Fitting a nanobody to a PKD domain

The surface this nanobody covers is a patch of beta strands and adjoining loops on a PKD domain-containing protein from Cellulomonas. Valines, leucines, alanines and aromatic rings make up much of it, with a few polar and charged residues among them.

The target sequence: MLVTKPVIVFTEPADREFSVALLDAYDVDVIVSPREYSWTFGDGETLTTTDPGRPYPAFDLTHKYSQLGTAQISLTTTWTAKYRVDTDPLLLWRDADGNAVTVHAGVEFEVIELRSKLVG

The starting nanobody: QVQLQESGGGLVQPGGSLRLSCAASGTTDIFNVMGWYRQAPGKERELVASIILDFLKLYAESVEGRFTISRDNVKNTLYLQMNSLKPEDTAMYYCRDHKSKSWGQGTQVTVSS

In silico complex, binder last:
Amino acid sequence: MLVTKPVIVFTEPADREFSVALLDAYDVDVIVSPREYSWTFGDGETLTTTDPGRPYPAFDLTHKYSQLGTAQISLTTTWTAKYRVDTDPLLLWRDADGNAVTVHAGVEFEVIELRSKLVG
Amino acid sequence: QVQLQESGGGLVQPGGSLRLSCAASGTTDIFNVMGWYRQAPGKERELVASIILDFLKLYAESVEGRFTISRDNVKNTLYLQMNSLKPEDTAMYYCRDHKSKSWGQGTQVTVSS
Repeated sequence: MLVTKPVIVFTEPADREFSVALLDAYDVDVIVSPREYSWTFGDGETLTTTDPGRPYPAFDLTHKYSQLGTAQISLTTTWTAKYRVDTDPLLLWRDADGNAVTVHAGVEFEVIELRSKLVG
Repeated sequence: QVQLQESGGGLVQPGGSLRLSCAASGTTDIFNVMGWYRQAPGKERELVASIILDFLKLYAESVEGRFTISRDNVKNTLYLQMNSLKPEDTAMYYCRDHKSKSWGQGTQVTVSS
């Protein structure tokens, strides 16, 4: 039976804000907010949560591999958005229809068994 | 440095359709705003359409309902589907990446009977 150490996953839970000037037509302000996080671990397992996780030592999201070999962790974040167009005389924030999705892939790594090794 | 390459322009009759493509190198971030602009001879370059976050799409009033902007993040390609083309849509069409402030070299669209 294979025993591996848990891998800790986390991300920053911050809203993102930006503005765009569209060549003398509009200025658009945008606020995006993370709605959901979906982790994949390269072994067919997934973790979907609204919790961004926390780094060591206060971590609360982990994954344990049951097979050795190459793995890659990816994070898919689903965002909601609000926007405001400067030509709106009331400057009202509007909810954008739909969701944005980002995917961040981590570096490939090797799942190994933890033990002492004698070098002959 | 982002490089942009437009394609898909051509000569079309009024009422026809064209699909423009803009291949981008090195751009995969959905927070990056992209857009289509056009310039007719003797006129200033004007916004046609922009896409923010792959779903927030803004159009010039003159093309709304006729043109559709979209982005394929796998192919790193921006599209403009142009339907119901009119002679006044005749222009050089440019792709822009707003983060890098880069322009493509343009693709000509000509609508004539």

Residues are numbered sequentially along each chain, without an antibody numbering scheme. Each round mutates the best nanobody so far, called the parent. All structures and binding outcomes here are computed, and none has been measured.

Round 1 is L53A+L56I+H98V. In the nanobody's CDR2 loop, L53 rests on target V32 and A100, and L56 on target V30 and Y83. In CDR3, H98 meets target L22. Does the variant still hold onto the target as well as before?

Prediction: Yes, and far better, so it becomes the parent. I56 keeps the leucine's partners and adds target A96, while A53 and V98 only graze the surface. Elsewhere, nanobody S50 gains a hydrogen bond to target Y26. Smaller side chains at 53 and 98 and a reshaped one at 56 may let the binder settle more snugly, though their contributions cannot be separated.

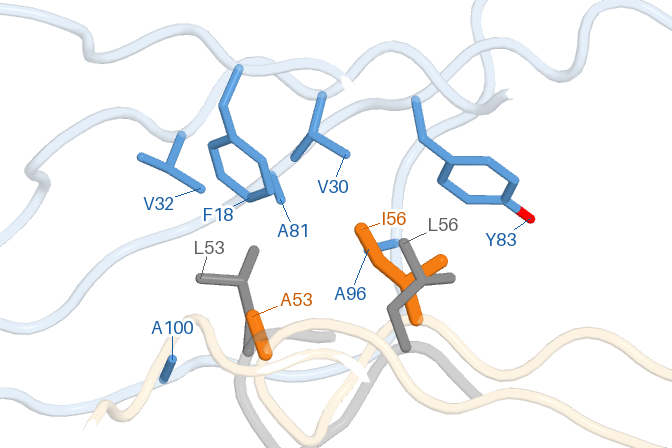
L56I and L53A near target V30, V32, Y83 and A100, with old side chains in gray, new ones in orange and target residues in blue. Dashes in these pictures mark polar contacts in a single prediction; the discussion ignores those that don't recur across predictions.

Round 2 restores two starting residues and alters CDR3's K99, which has no steady partner. The parent's I56 touches target V30, Y83 and A96, and V98 brushes target A21 and L22. What's the binding outcome of I56L+V98H+K99R?

Prediction: A large reduction, so the parent stays. H98 leans on target L22 again, but L56 misses target V30, and hydrogen bonds to target Y26 and the L23 backbone disappear. This suggests that I56, V98 or both matter to the earlier gain, although K99R clouds the comparison.

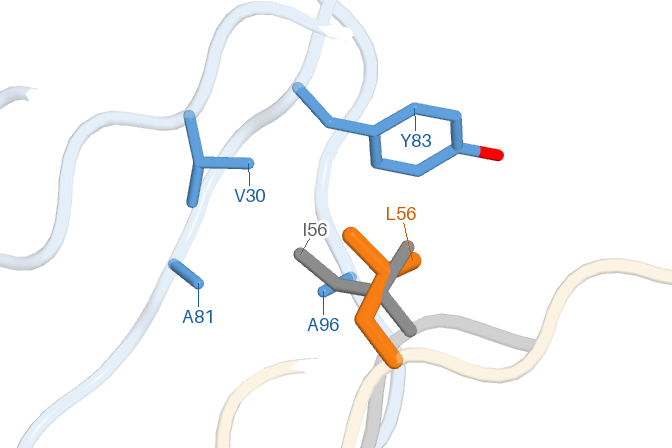
I56L beside target V30, A81, Y83 and A96.

Round 3 stays within CDR2, where S50 meets target L22 and Y26, I52 covers target F18 and V28, and I56 lies against target V30, Y83 and A96. Does S50R+I52V+I56D outperform the parent at binding?

Prediction: No, it underperforms badly, and the modeled complex is too uncertain to read contacts from. Placing charged arginine and aspartate against largely nonpolar residues is a plausible cause.

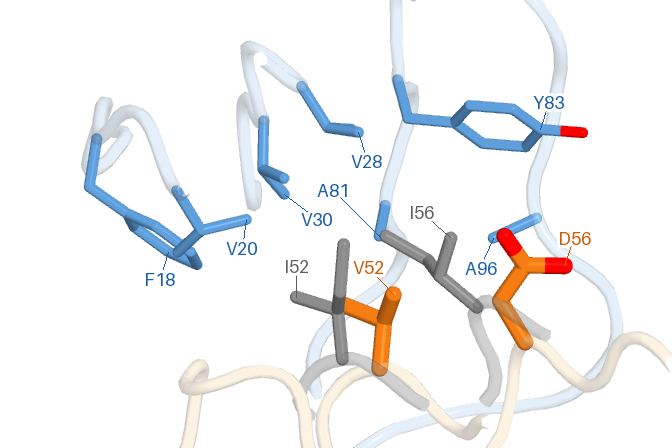
I56D and I52V near target F18, V28, V30 and Y83.

Round 4 revisits S50 and I52 and adds CDR1's I30, which touches target V101 and T102. Suppose someone swaps in I30L+S50Y+I52L. Is that an upgrade for binding?

Prediction: No, a steep downgrade, with no reliable placement on the target. The leucines preserve hydrophobicity but alter shape, and tyrosine may be too bulky for the serine's space.

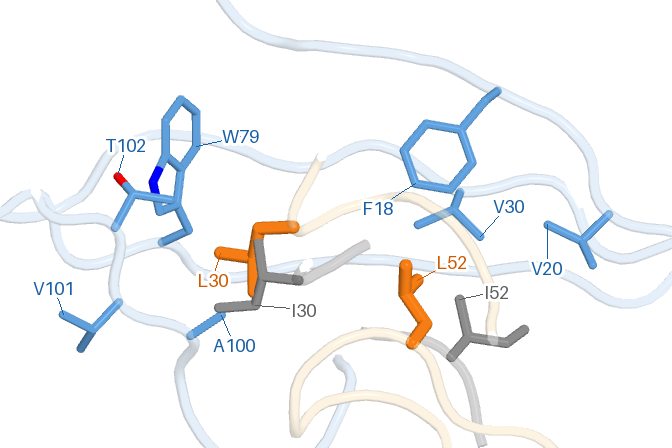
I52L and I30L near target F18, V20, V101 and T102.

Round 5 changes I52 and I56 along with CDR1's F31, whose ring sits among target F18, V32, W79 and T102. Say we engineer F31L+I52R+I56F into the binder. Gain, loss, or no real change?

Prediction: A heavy loss, and how the variant would dock is unclear. Removing a ring at 31, burying a charge at 52 and adding bulk at 56 could each contribute.

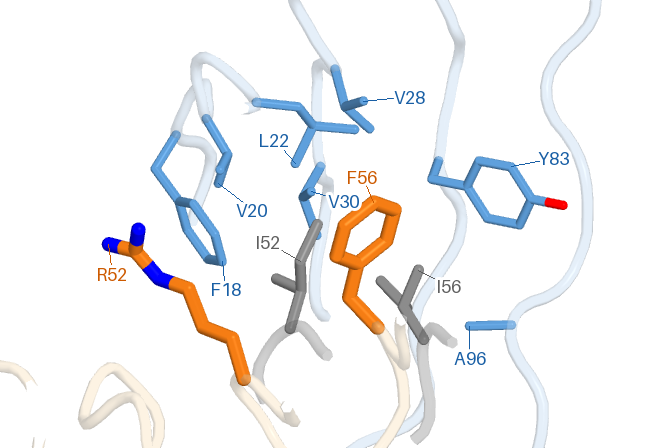
I52R and I56F near target F18, V28, V30 and Y83.

Round 6 is S50N alone. The serine lies against target L22 and hydrogen-bonds to target Y26. Does the variant hold on as well as the parent?

Prediction: No, it holds on far less well. N50 only skims target L22 and L23, the binder shifts, and its framework residue Y37 loses a hydrogen bond to the target's L23 backbone. Asparagine is polar too, so the position appears sensitive to size and geometry.

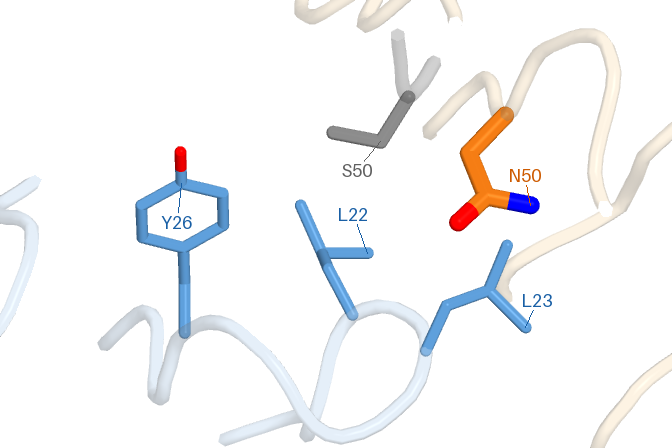
S50N beside target L22, L23 and Y26.

Round 7 alters F31, I56 and CDR2's F55, which covers target A81, A96, N99 and A100. What's the binding outcome of F31N+F55K+I56L?

Prediction: A sharp reduction, with no trustworthy picture of the complex. Asparagine probably suits F31's aromatic neighbors poorly, but the other mutations may share the blame.

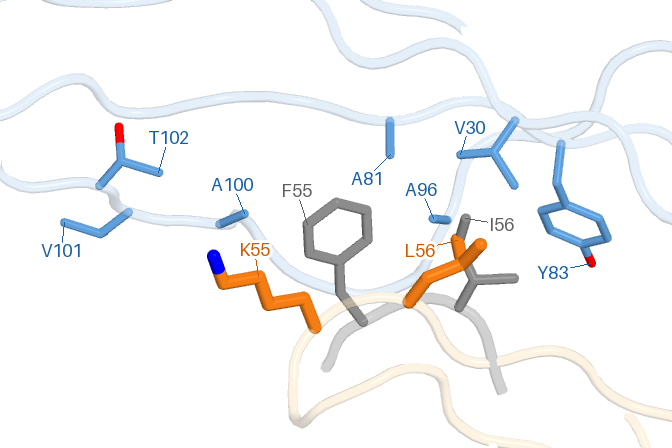
F55K and I56L near target A81, Y83, A96 and A100.

Round 8 takes I30 from beside target V101 and T102, F31 from its aromatic niche, and CDR2's L58 from against target Y26, Y83 and V85. Does I30V+F31L+L58M outperform the parent?

Prediction: No, it falls far short. L31 touches target R16 and F18 but loses V32, W79 and T102. V30 keeps target T102, and M58 trades the leucine's partners for target V28. Poorer packing at 31 or 58 is a reasonable explanation, though neither is tested alone.

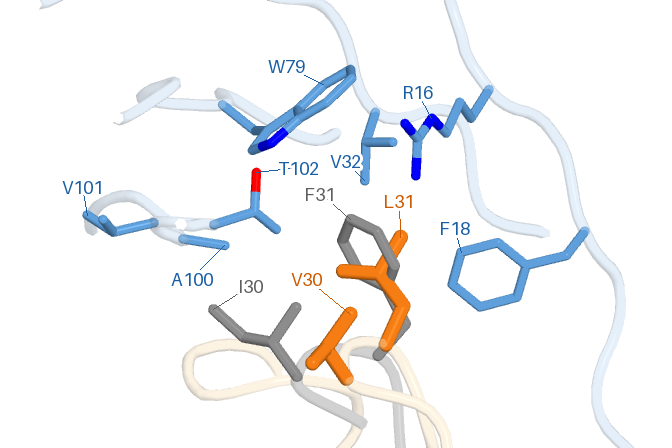
F31L and I30V near target R16, F18, W79 and T102.

Round 9 again changes I30 and F31, which both touch target T102, plus F55 beside the target loop around A96. Suppose someone swaps in I30G+F31L+F55W. Is that an upgrade?

Prediction: No, a major downgrade, and the binder's position is unresolved. Glycine removes a side chain and may loosen CDR1, while tryptophan may crowd the target loop.

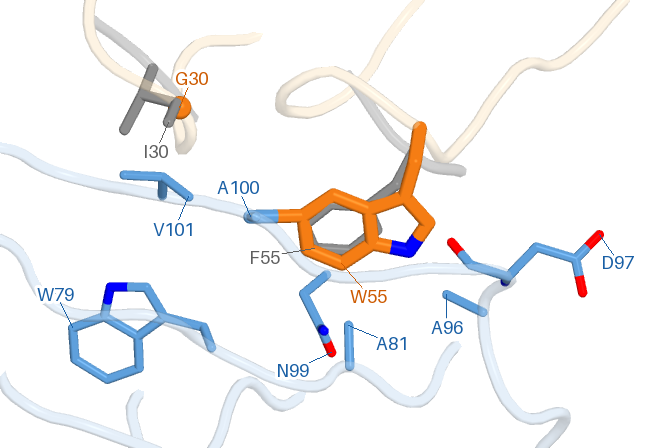
F55W and I30G near target W79, A96, N99 and V101.

Round 10 involves CDR1's V33, which contacts target V20 and L22, along with F31 and S50. Say we build in F31Y+V33L+S50G. Gain, loss, or no real change?

Prediction: A large loss, without dependable contacts to explain it. An extra hydroxyl at 31, a longer side chain at 33 or a gap at 50 might each disturb the fit.

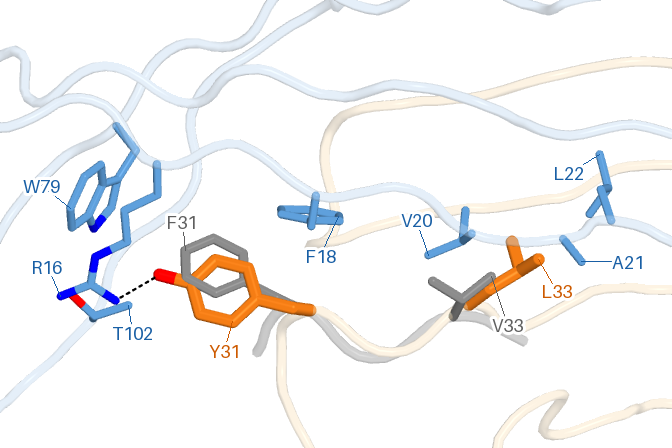
F31Y and V33L near target F18, V20, L22 and W79.

Round 11 is A53W+I56F+L58I. A53 just reaches target A100, while I56 and L58 both lean on target Y83. Does the variant still hold on as well as before?

Prediction: No, much less well, and no convincing bound arrangement emerges. The new aromatic rings may be more than CDR2 can accommodate against this surface.

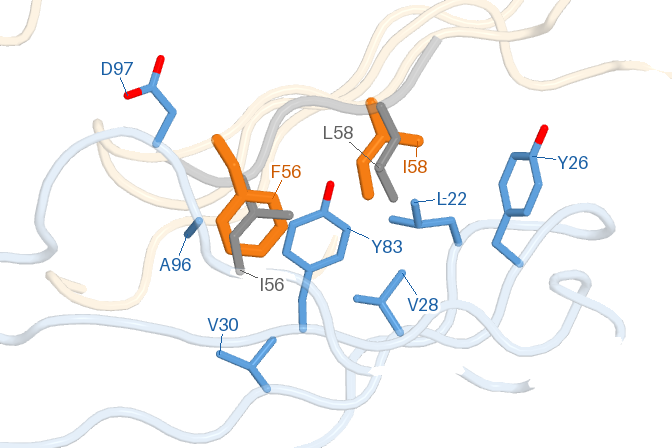
I56F and L58I near target Y26, V28, V30 and Y83.

Round 12 replaces F31, S50 and L58, whose partners include target W79, L22 and Y83, respectively. What's the binding outcome of F31L+S50R+L58T?

Prediction: A severe reduction, with the binding geometry uncertain. Arginine probably crowds position 50, and the other substitutions offer less nonpolar surface to bury.

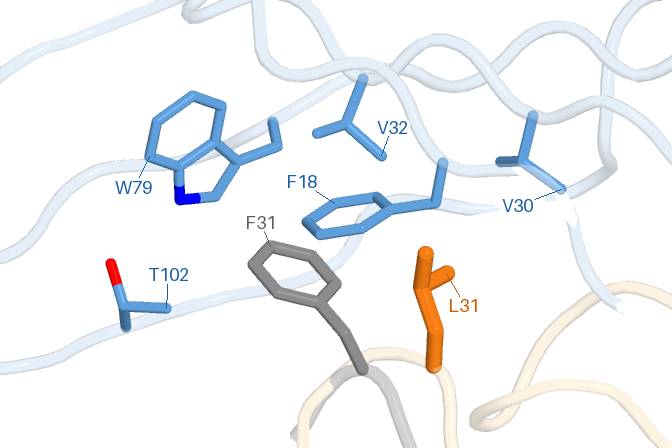
F31L beside target F18, V32, W79 and T102.

Round 13 changes F31 and I52, which share target F18, and S50 beside target L22 and Y26. Does F31I+S50N+I52V outperform the parent?

Prediction: No, it underperforms by a wide margin and cannot be placed with confidence. S50N is damaging by itself in the models, so this says little about its companions.

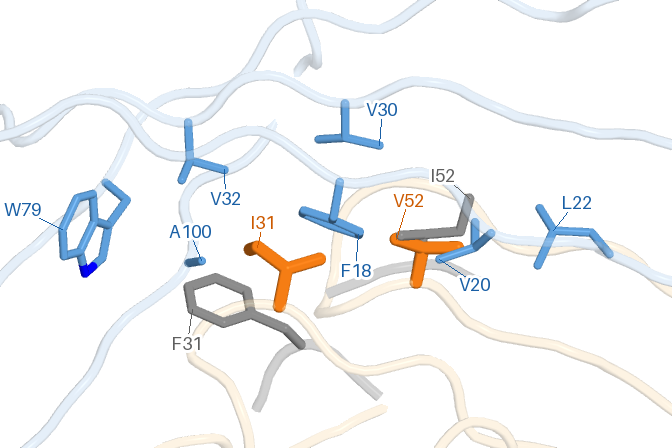
F31I and I52V near target F18, V20, V32 and W79.

Round 14 still starts from the round 1 design. V33 touches target V20 and L22, CDR2's D54 has no steady partner, and F55 covers target A81, A96, N99 and A100. Suppose someone swaps in V33T+D54S+F55S. Is that an upgrade?

Prediction: Yes, an upgrade, and the new parent. T33 keeps target V20, S54 brushes target N99 and A100, and S55 settles against target G98 and N99. Small polar residues may follow this target loop better, though no mutation is isolated. The hydrogen bond from S50 to target Y26 disappears, so it seems dispensable.

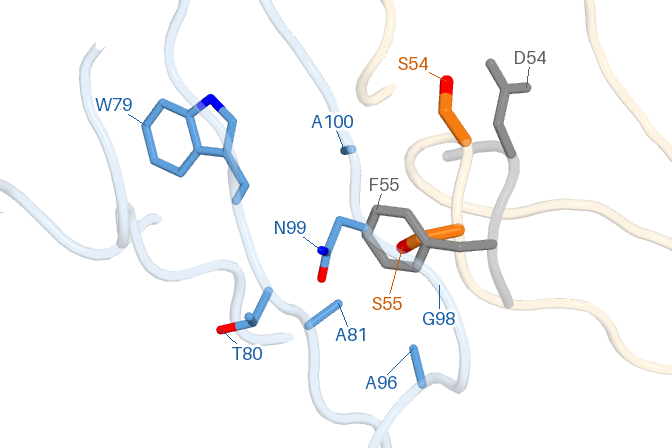
F55S and D54S near target A96, G98, N99 and A100.

Round 15 concerns the nanobody's K99, which makes no lasting contact with the target. Say we engineer in K99N. Gain, loss, or no real change?

Prediction: No real change, and the parent keeps its lysine. The asparagine finds no steady partner either, which probably explains why losing the charge matters so little.

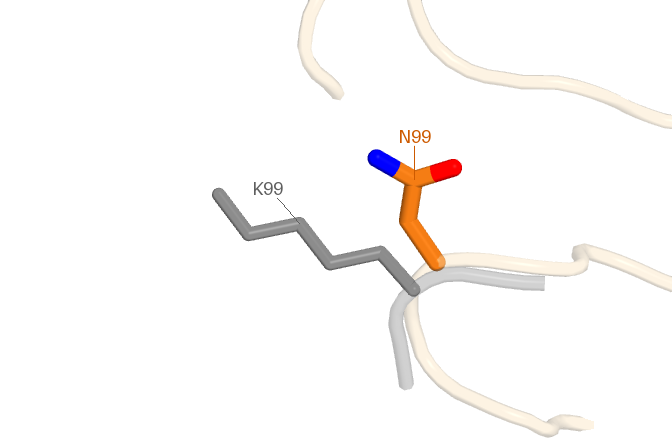
The nanobody's K99N, with no target residue close enough to draw.

Round 16 is I30V, at a CDR1 position that now touches target T102. Does the variant still hold onto the target as well as before?

Prediction: Yes, and even better, so V30 is kept. Although one carbon smaller, it contacts target A100, V101 and T102, perhaps because it lets CDR1 sit closer to that strand. This hints that round 8's loss comes from the other mutations, though the parent differs.

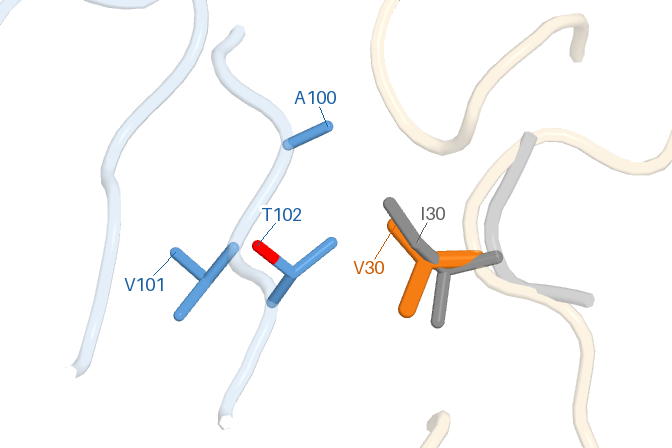
I30V beside target A100, V101 and T102.

The best design overall carries I30V+V33T+L53A+D54S+F55S+L56I+H98V. It is predicted to bind far better than the starting nanobody, and its interface is modeled with confidence.

Its sequence: QVQLQESGGGLVQPGGSLRLSCAASGTTDVFNTMGWYRQAPGKERELVASIIASSIKLYAESVEGRFTISRDNVKNTLYLQMNSLKPEDTAMYYCRDVKSKSWGQGTQVTVSS

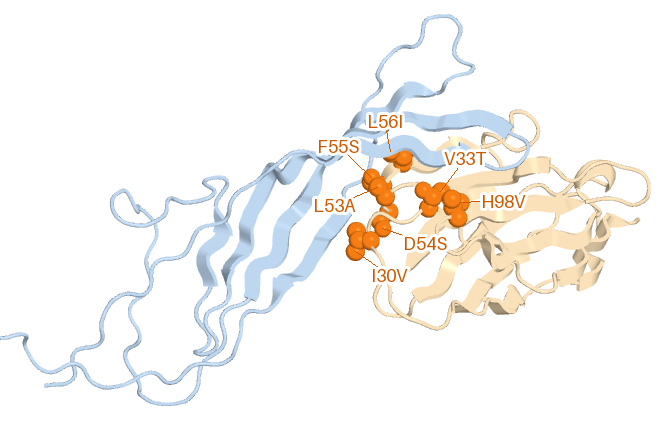
The final complex, with the target in pale blue, the nanobody in pale orange and side chains that differ from the start as orange spheres.

The predictions favor a binder with a closely fitted hydrophobic center. F31 supplies a ring among target F18, V32 and W79, while the branched side chains of I52, I56 and L58 cover target Y26, V28, V30 and Y83. Every variant replacing one of these is predicted to fare much worse, although always alongside other mutations. The unchanged framework contributes too: L47 meets target L22, A25 and Y26, Y37 and W103 hold target L23, and R45 forms a salt bridge with target D24.

Around that center, the models prefer small side chains: valine at 30, serine at 50 and, on the evidence of combined mutations, threonine at 33, alanine at 53, valine at 98 and serines at 54 and 55. In the final model, S55 lies close enough to target G98 for their backbones to hydrogen-bond. The predictions argue against enlarging position 50 and, less directly, against giving up F31, putting charge at 52 or 56, or adding bulky rings to CDR2.